Researcher: The target is the cation transport regulator ChaB from Cyanophyceae.

Target sequence: MDEQGKDKLPSEVTDKLMDGADQIFMAAFKNGQGDGLSREAALQVAWNSIKQGFVRHDDGSWHRKTSPDDRVLGSGVGGSAS

Starting antibody Fv: VH: QVQLQESGPGLVKPSETLSLTCTVSGGSISSRYYYWGWIRQPPGKGLEWIGSIYYSGSTYYNPSLKSRVTISVDTSKNQFSLKMNSMTAADTAVYYCARGGSDYDSGGYSYGSVYFDYWGQGTLVTVSS VL: QSALTQPPSVSGAPGQRVAISCTGSSANIELIKDVHWYQQLPRTAPKLLIYGSNKRPSGVPDRFSGSQSGTSASLVITGLQPEDEADYFCQSEPQPEFLGVFGTGTKVTVL

Modeller: All structures and binding effects here are computed predictions, which only experiments could confirm.

Researcher: Numbering sequentially along the heavy chain (HC) and light chain (LC), the first mutant combines HC Y104F and LC E93D. HC Tyr104 lies against target Glu40 and Gln44 and hydrogen-bonds to the Glu40 backbone, while LC Glu93 forms a salt bridge with target Lys51. What happens?

Modeller: There is a large predicted loss, and no reliable binding arrangement emerges. Removing the hydroxyl or shortening the acidic side chain could each break a polar contact, but this pair cannot separate them.

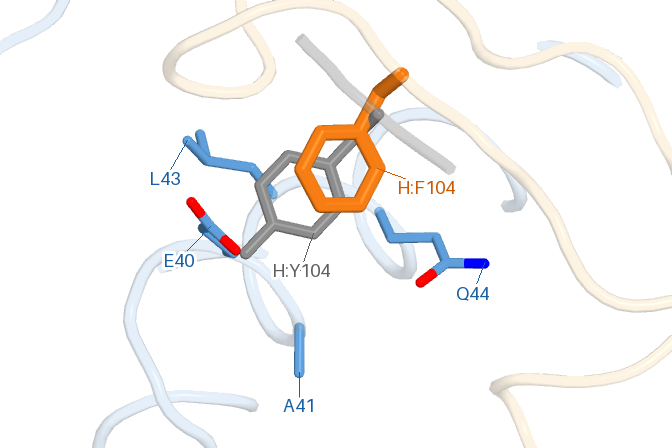
HC Y104F beside target Glu40 and Gln44, with the old side chain gray, the new one orange and target residues blue. Dashes in these pictures mark polar contacts in a single prediction; a bond that most other predictions lack is treated as absent in the text.

Researcher: What about HC Y104W with HC Y54K? HC Tyr54 rests against target Asn48 and Gln52.

Modeller: The modelled interaction gets much weaker than in the starting design, and the antibody's placement is uncertain. Tryptophan may be too bulky, or flexible lysine may substitute poorly for a flat ring.

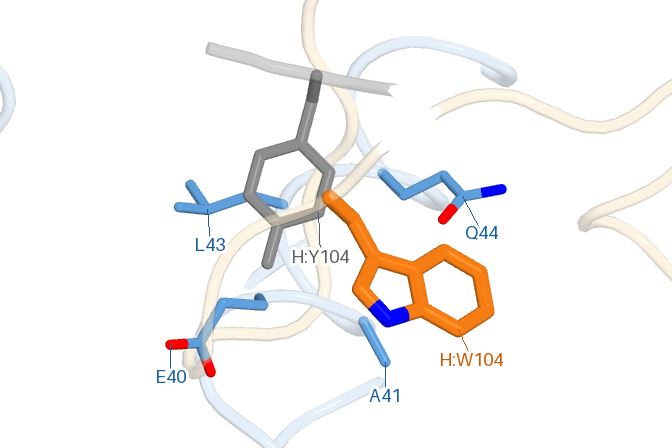
HC Y104W overlaid on the earlier pose, near target Glu40 and Gln44.

Researcher: And HC Y104F alone, removing only the hydroxyl from the ring beside target Glu40?

Modeller: That is predicted to be strongly deleterious, again without a dependable pose. The hydroxyl probably helps anchor the starting CDR-H3 loop to the target backbone. The first mutant's loss therefore needs no contribution from LC E93D to explain it.

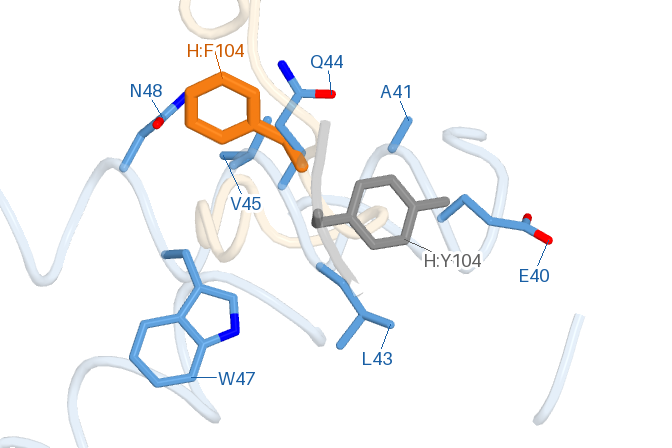
HC Y104F overlaid on the earlier pose, among target Glu40, Gln44 and Trp47.

Researcher: Next are LC P96D and F98S in CDR-L3. LC Pro96 sits against target Arg56 and Trp62, while LC Phe98 has no consistent partner.

Modeller: Together they are expected to reduce affinity. Neither new residue holds onto the target, and the antibody shifts, moving HC Tyr104 from target Glu40 toward Trp47 and Asn48. Lost proline packing is a plausible cause, though either replacement could reshape the loop.

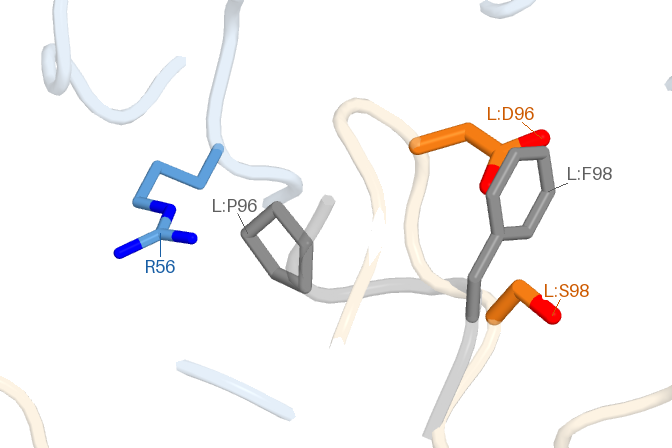
LC P96D and F98S near target Arg56, with the old binder overlaid on the new pose.

Researcher: How does HC Y35D with HC G112F fare? HC Tyr35 touches and hydrogen-bonds to target Asn48, and HC Gly112 just grazes target Lys51.

Modeller: A large predicted loss follows, with no trustworthy structure for the complex. Aspartate may be too short to replace the tyrosine's contacts, and phenylalanine may crowd a place suited to glycine.

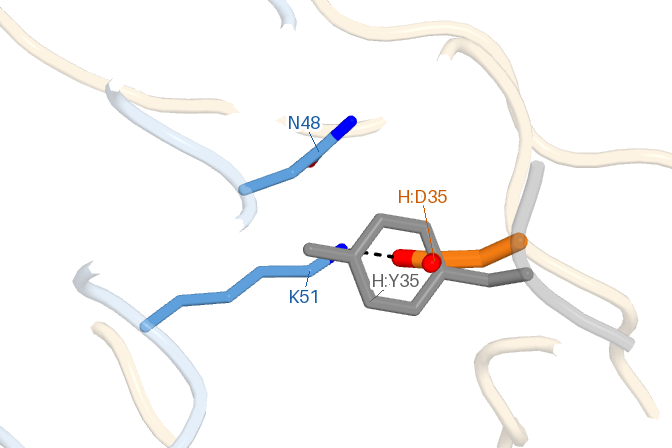
HC Y35D beside target Asn48 and Lys51.

Researcher: Consider HC Y60D and S106N. HC Tyr60 hydrogen-bonds to the backbone of target Lys51, whereas HC Ser106 makes no lasting contact.

Modeller: The modelled interaction gets weaker. HC Asp60 finds a salt bridge with target Lys65, and HC Asn106 stays unengaged. However, the pose moves and LC Pro96 leaves target Arg56 and Trp62, so the new charge pair may not repay what is lost.

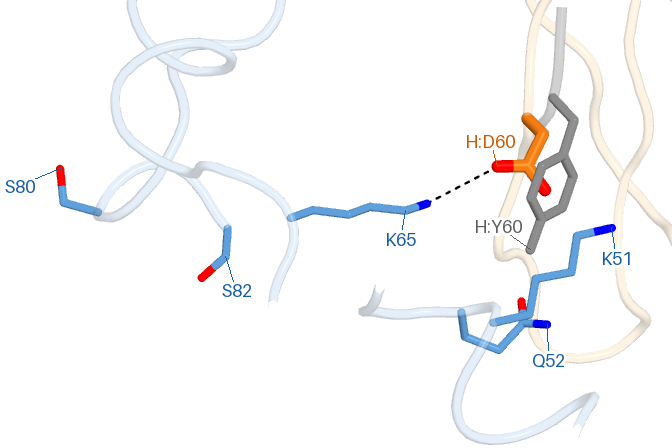
HC Y60D with target Lys51, Gln52 and Lys65.

Researcher: HC Ser110 has a backbone hydrogen bond to target Trp47. What does HC S110M do?

Modeller: It is expected to reduce affinity sharply, leaving no well-defined pose. A backbone bond could in principle survive the replacement, so the contacts do not explain this. Perhaps the long, nonpolar side chain disturbs the loop.

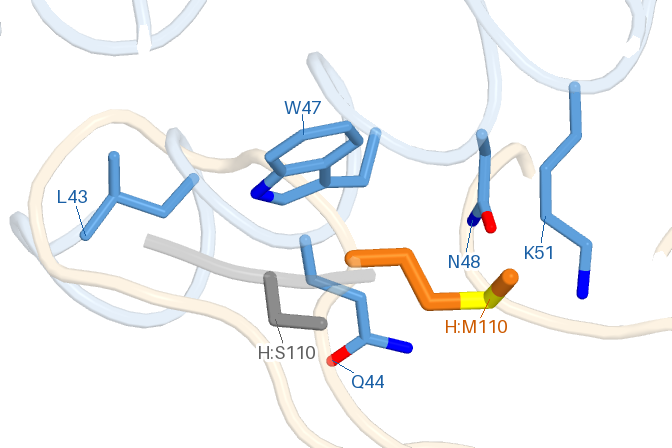
HC S110M overlaid on the earlier pose, near target Gln44, Trp47 and Lys51.

Researcher: What about HC G112V alone, at the glycine that skims target Lys51?

Modeller: It is predicted to be deleterious. The valine's backbone hydrogen-bonds to target Arg56, but the antibody repositions and LC Glu93 loses its salt bridge with target Lys51. Glycine's small size or backbone freedom may matter here.

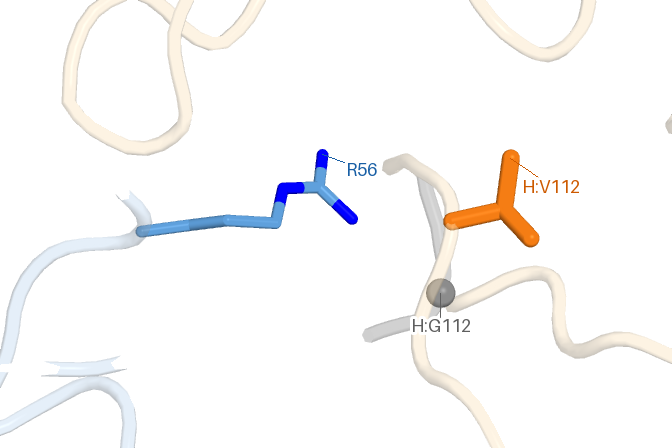
HC G112V near target Arg56, with the old binder overlaid on the new pose.

Researcher: In CDR-H1, HC Tyr33 covers target Ala41 and Gln44. How does HC Y33S compare?

Modeller: The result is a predicted loss. Serine makes a backbone hydrogen bond to target Gln44, but the pose shifts and HC Tyr60 releases target Lys51. The ring probably supplies a packing surface that serine cannot.

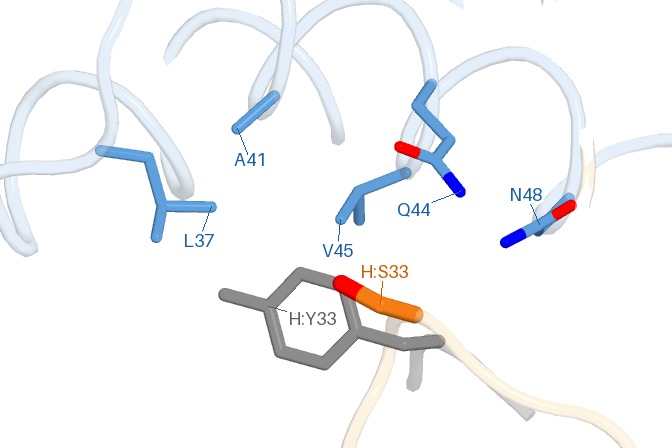
HC Y33S beside target Ala41, Gln44 and Val45.

Researcher: HC V114G and LC L99P both replace residues that only brush target Lys51. What is their effect?

Modeller: The pair is predicted to be strongly deleterious, and no convincing complex results. Such slight contacts do not account for that. Glycine loosens a backbone and proline restricts it, so either might distort the loops.

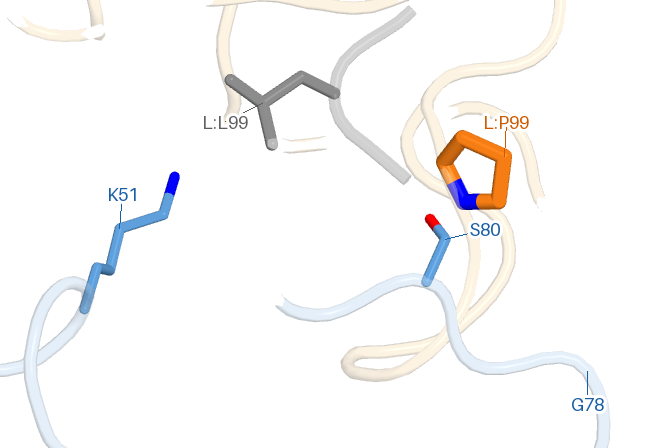
LC L99P overlaid on the earlier pose, near target Lys51, Gly78 and Ser80.

Researcher: And HC Y60Q with HC G112E, replacing the tyrosine bonded to target Lys51's backbone and the glycine near that lysine?

Modeller: The modelled interaction gets far weaker, so the starting antibody remains the best design so far. HC Gln60 meets target Arg71, HC Glu112 bonds through its backbone to target Arg56, and LC Pro96 slips off target Trp62. This fits a preference for glycine at HC 112, although losing the tyrosine may also contribute.

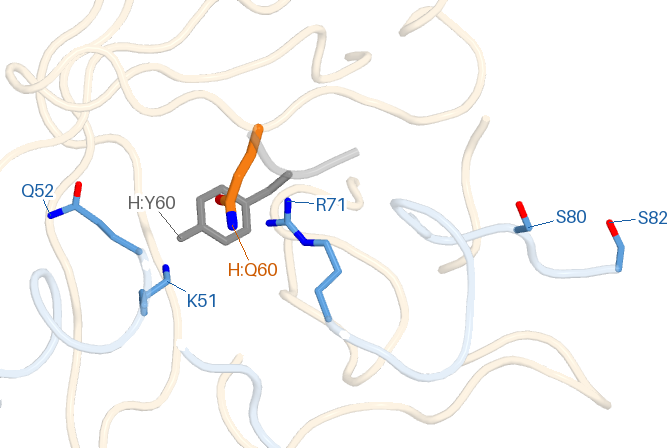
HC Y60Q with target Lys51, Gln52 and Arg71.

Researcher: HC Gly108 makes a backbone hydrogen bond to target Trp47. What happens with HC G108R?

Modeller: It is predicted to be beneficial and becomes the best design so far. The arginine itself has no stable target contact. Instead the pose adjusts: HC Ser102 and the HC Tyr104 backbone hydrogen-bond to target Gln44, and that tyrosine settles against target Trp47. The benefit seems indirect, perhaps because replacing glycine favors a different loop shape.

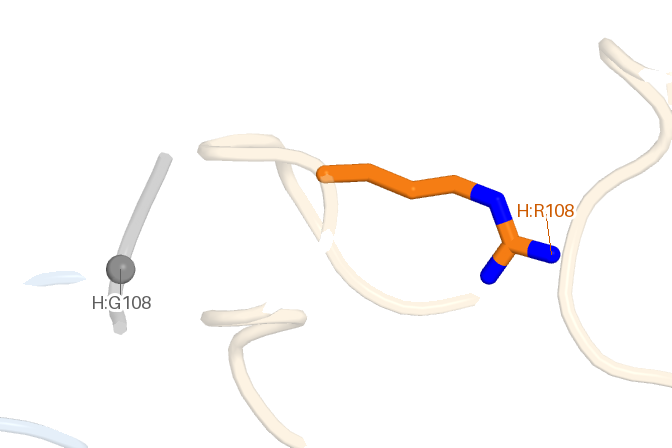
HC G108R, with the old binder overlaid on the new pose and no target residue near enough to draw.

Researcher: With HC Arg108 carried forward, HC Ser110 only grazes target Trp47. What does HC S110D change?

Modeller: It is predicted to be neutral and is not kept. The aspartate forms a salt bridge with target Arg56 in a shifted pose, but the cost of stripping water from the charges may cancel their attraction.

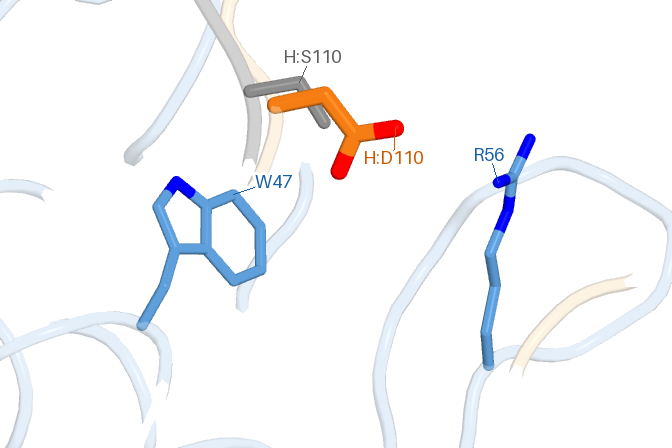
HC S110D beside target Trp47 and Arg56.

Researcher: Next come HC Y35R and S102A. HC Tyr35 hydrogen-bonds to target Asn48, and HC Ser102 to target Gln44.

Modeller: These are expected to reduce affinity greatly, and the binding geometry becomes uncertain. Alanine lacks the hydroxyl, while arginine removes a ring and brings positive charge near target Lys51. Either could be responsible.

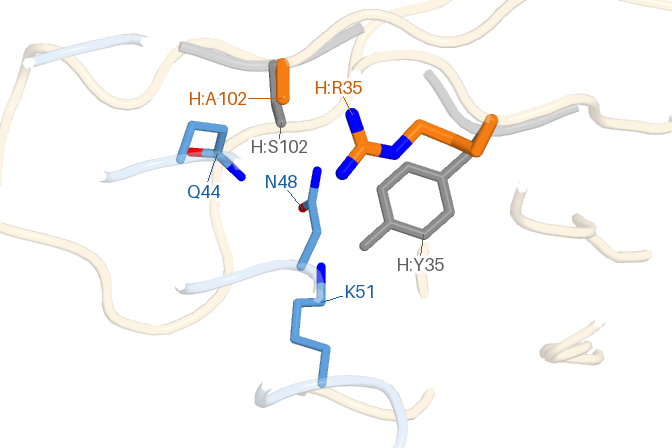
HC Y35R and S102A overlaid on the earlier pose, with target Gln44, Asn48 and Lys51.

Researcher: What of HC Y60W with HC Y104E? HC Tyr60 bonds to the target Lys51 backbone, and HC Tyr104 now lies across target Leu43, Gln44 and Trp47.

Modeller: The predicted loss is large. HC Trp60 leans on target Lys51 and Gln52 without the hydrogen bond, and HC Glu104 touches the same residues as the tyrosine. A charge against leucine and tryptophan is probably costly, though its share of the loss is not isolated.

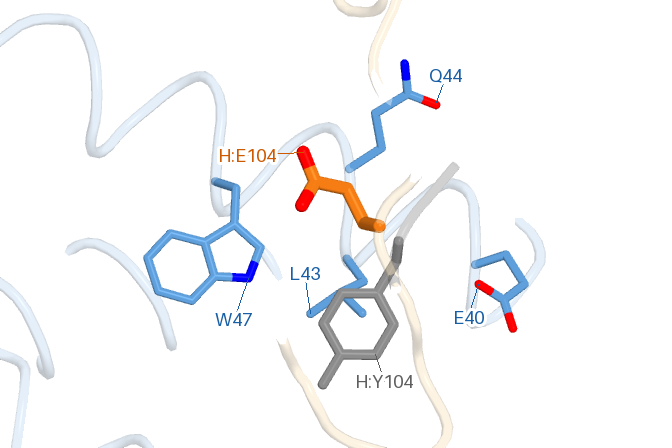
HC Y104E beside target Leu43, Gln44 and Trp47.

Researcher: Suppose HC Y33S is paired with HC S58D. HC Tyr33 now contacts target Ala41, Gln44 and Val45, and HC Ser58 hydrogen-bonds to target Gln52.

Modeller: The modelled interaction gets much weaker. HC Ser33 hardly reaches target Val45 and Asn48, and HC Asp58 touches target Gln52 without bonding. HC Tyr54, Ser56 and Tyr60 also lose contacts with target Gln52 or Lys51, suggesting that CDR-H1 and CDR-H2 loosen together.

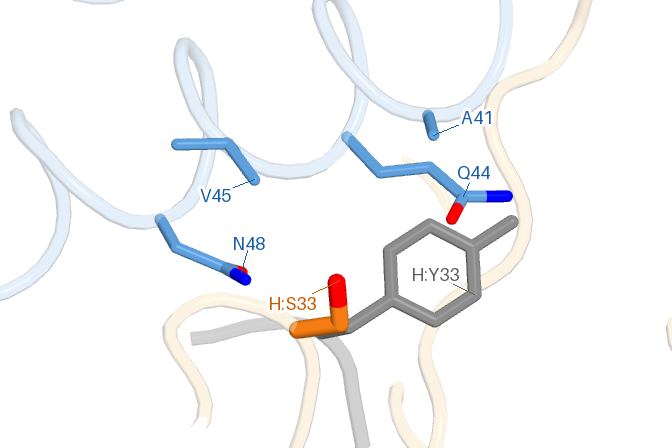
HC Y33S with target Ala41, Gln44, Val45 and Asn48.

Researcher: How about HC S110D with HC Y111P? HC Ser110 brushes target Trp47, while HC Tyr111 nestles against target Trp47, Lys51 and Trp62.

Modeller: The pair is expected to enhance affinity, and both replacements join HC G108R in the best design so far. Proline keeps the tyrosine's packing partners. HC Asp110 forms a salt bridge with target Lys16, which also hydrogen-bonds to the backbones of HC Arg108 and Tyr109. HC Tyr104 reaches target Val13, though HC Tyr33 leaves target Ala41. Since the aspartate alone is predicted to be neutral, proline may redirect the loop toward that lysine.

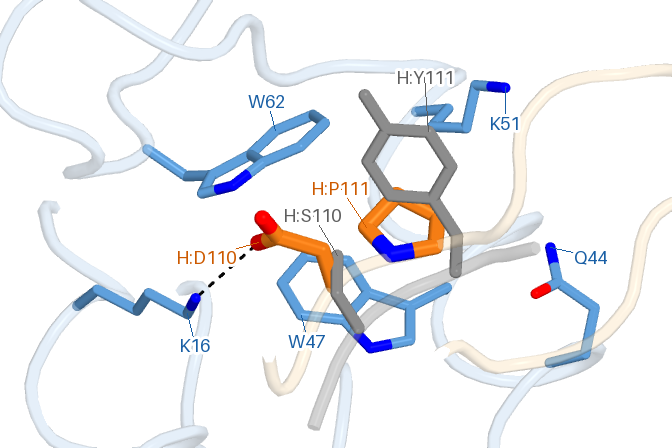
HC S110D and Y111P with target Lys16, Trp47, Lys51 and Trp62.

Researcher: From there, what does HC D110Y do, replacing the aspartate paired with target Lys16?

Modeller: It gives a predicted loss. The tyrosine scarcely touches target Trp47, and both the salt bridge and the neighboring backbone bonds to target Lys16 disappear. LC Glu93 and Pro96 gain contacts with target Lys51, apparently without compensating. The aspartate likely secures this loop arrangement.

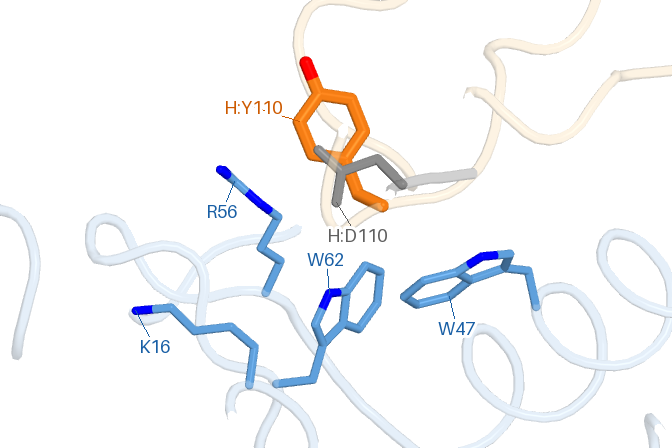
HC D110Y with target Lys16, Trp47, Arg56 and Trp62.

Researcher: Which design is best overall?

Modeller: The one carrying HC G108R, S110D and Y111P, with the light chain unchanged. It shows a large predicted gain over the start and a confidently modelled interface.

Final sequence: VH: QVQLQESGPGLVKPSETLSLTCTVSGGSISSRYYYWGWIRQPPGKGLEWIGSIYYSGSTYYNPSLKSRVTISVDTSKNQFSLKMNSMTAADTAVYYCARGGSDYDSGRYDPGSVYFDYWGQGTLVTVSS VL: QSALTQPPSVSGAPGQRVAISCTGSSANIELIKDVHWYQQLPRTAPKLLIYGSNKRPSGVPDRFSGSQSGTSASLVITGLQPEDEADYFCQSEPQPEFLGVFGTGTKVTVL

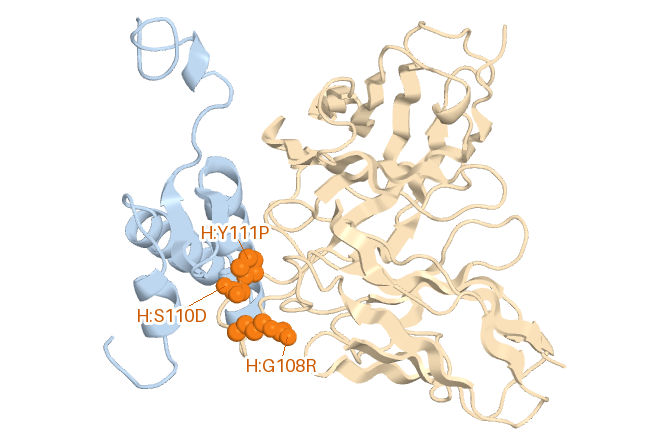
The whole final complex, with the target pale blue, the binder pale orange and side chains that differ from the start as orange spheres.

Researcher: What does this target want from a binder?

Modeller: The predictions favor heavy-chain tyrosines along the target helix from Glu40 to Gln52. HC Tyr104 covers target Leu43, Gln44 and Trp47, and HC Tyr33 covers target Gln44 and Val45. Single replacements support keeping both. HC Tyr35, Tyr54 and Tyr60 engage target Asn48, Lys51 and Gln52, with small polar serines at HC 58 and 102 alongside, but the evidence for these comes from paired replacements.

In CDR-H3, they favor arginine at HC 108, apparently for loop shape, and an aspartate at HC 110 facing target Lys16, together with proline at HC 111 against target Trp47 and Trp62. HC 112 is best left as glycine.

They argue against trimming the interface tyrosines or swapping them for charged residues, and against methionine or tyrosine at HC 110. A new salt bridge or hydrogen bond does not by itself bring a predicted gain, so each should be weighed against what happens to the surrounding contacts.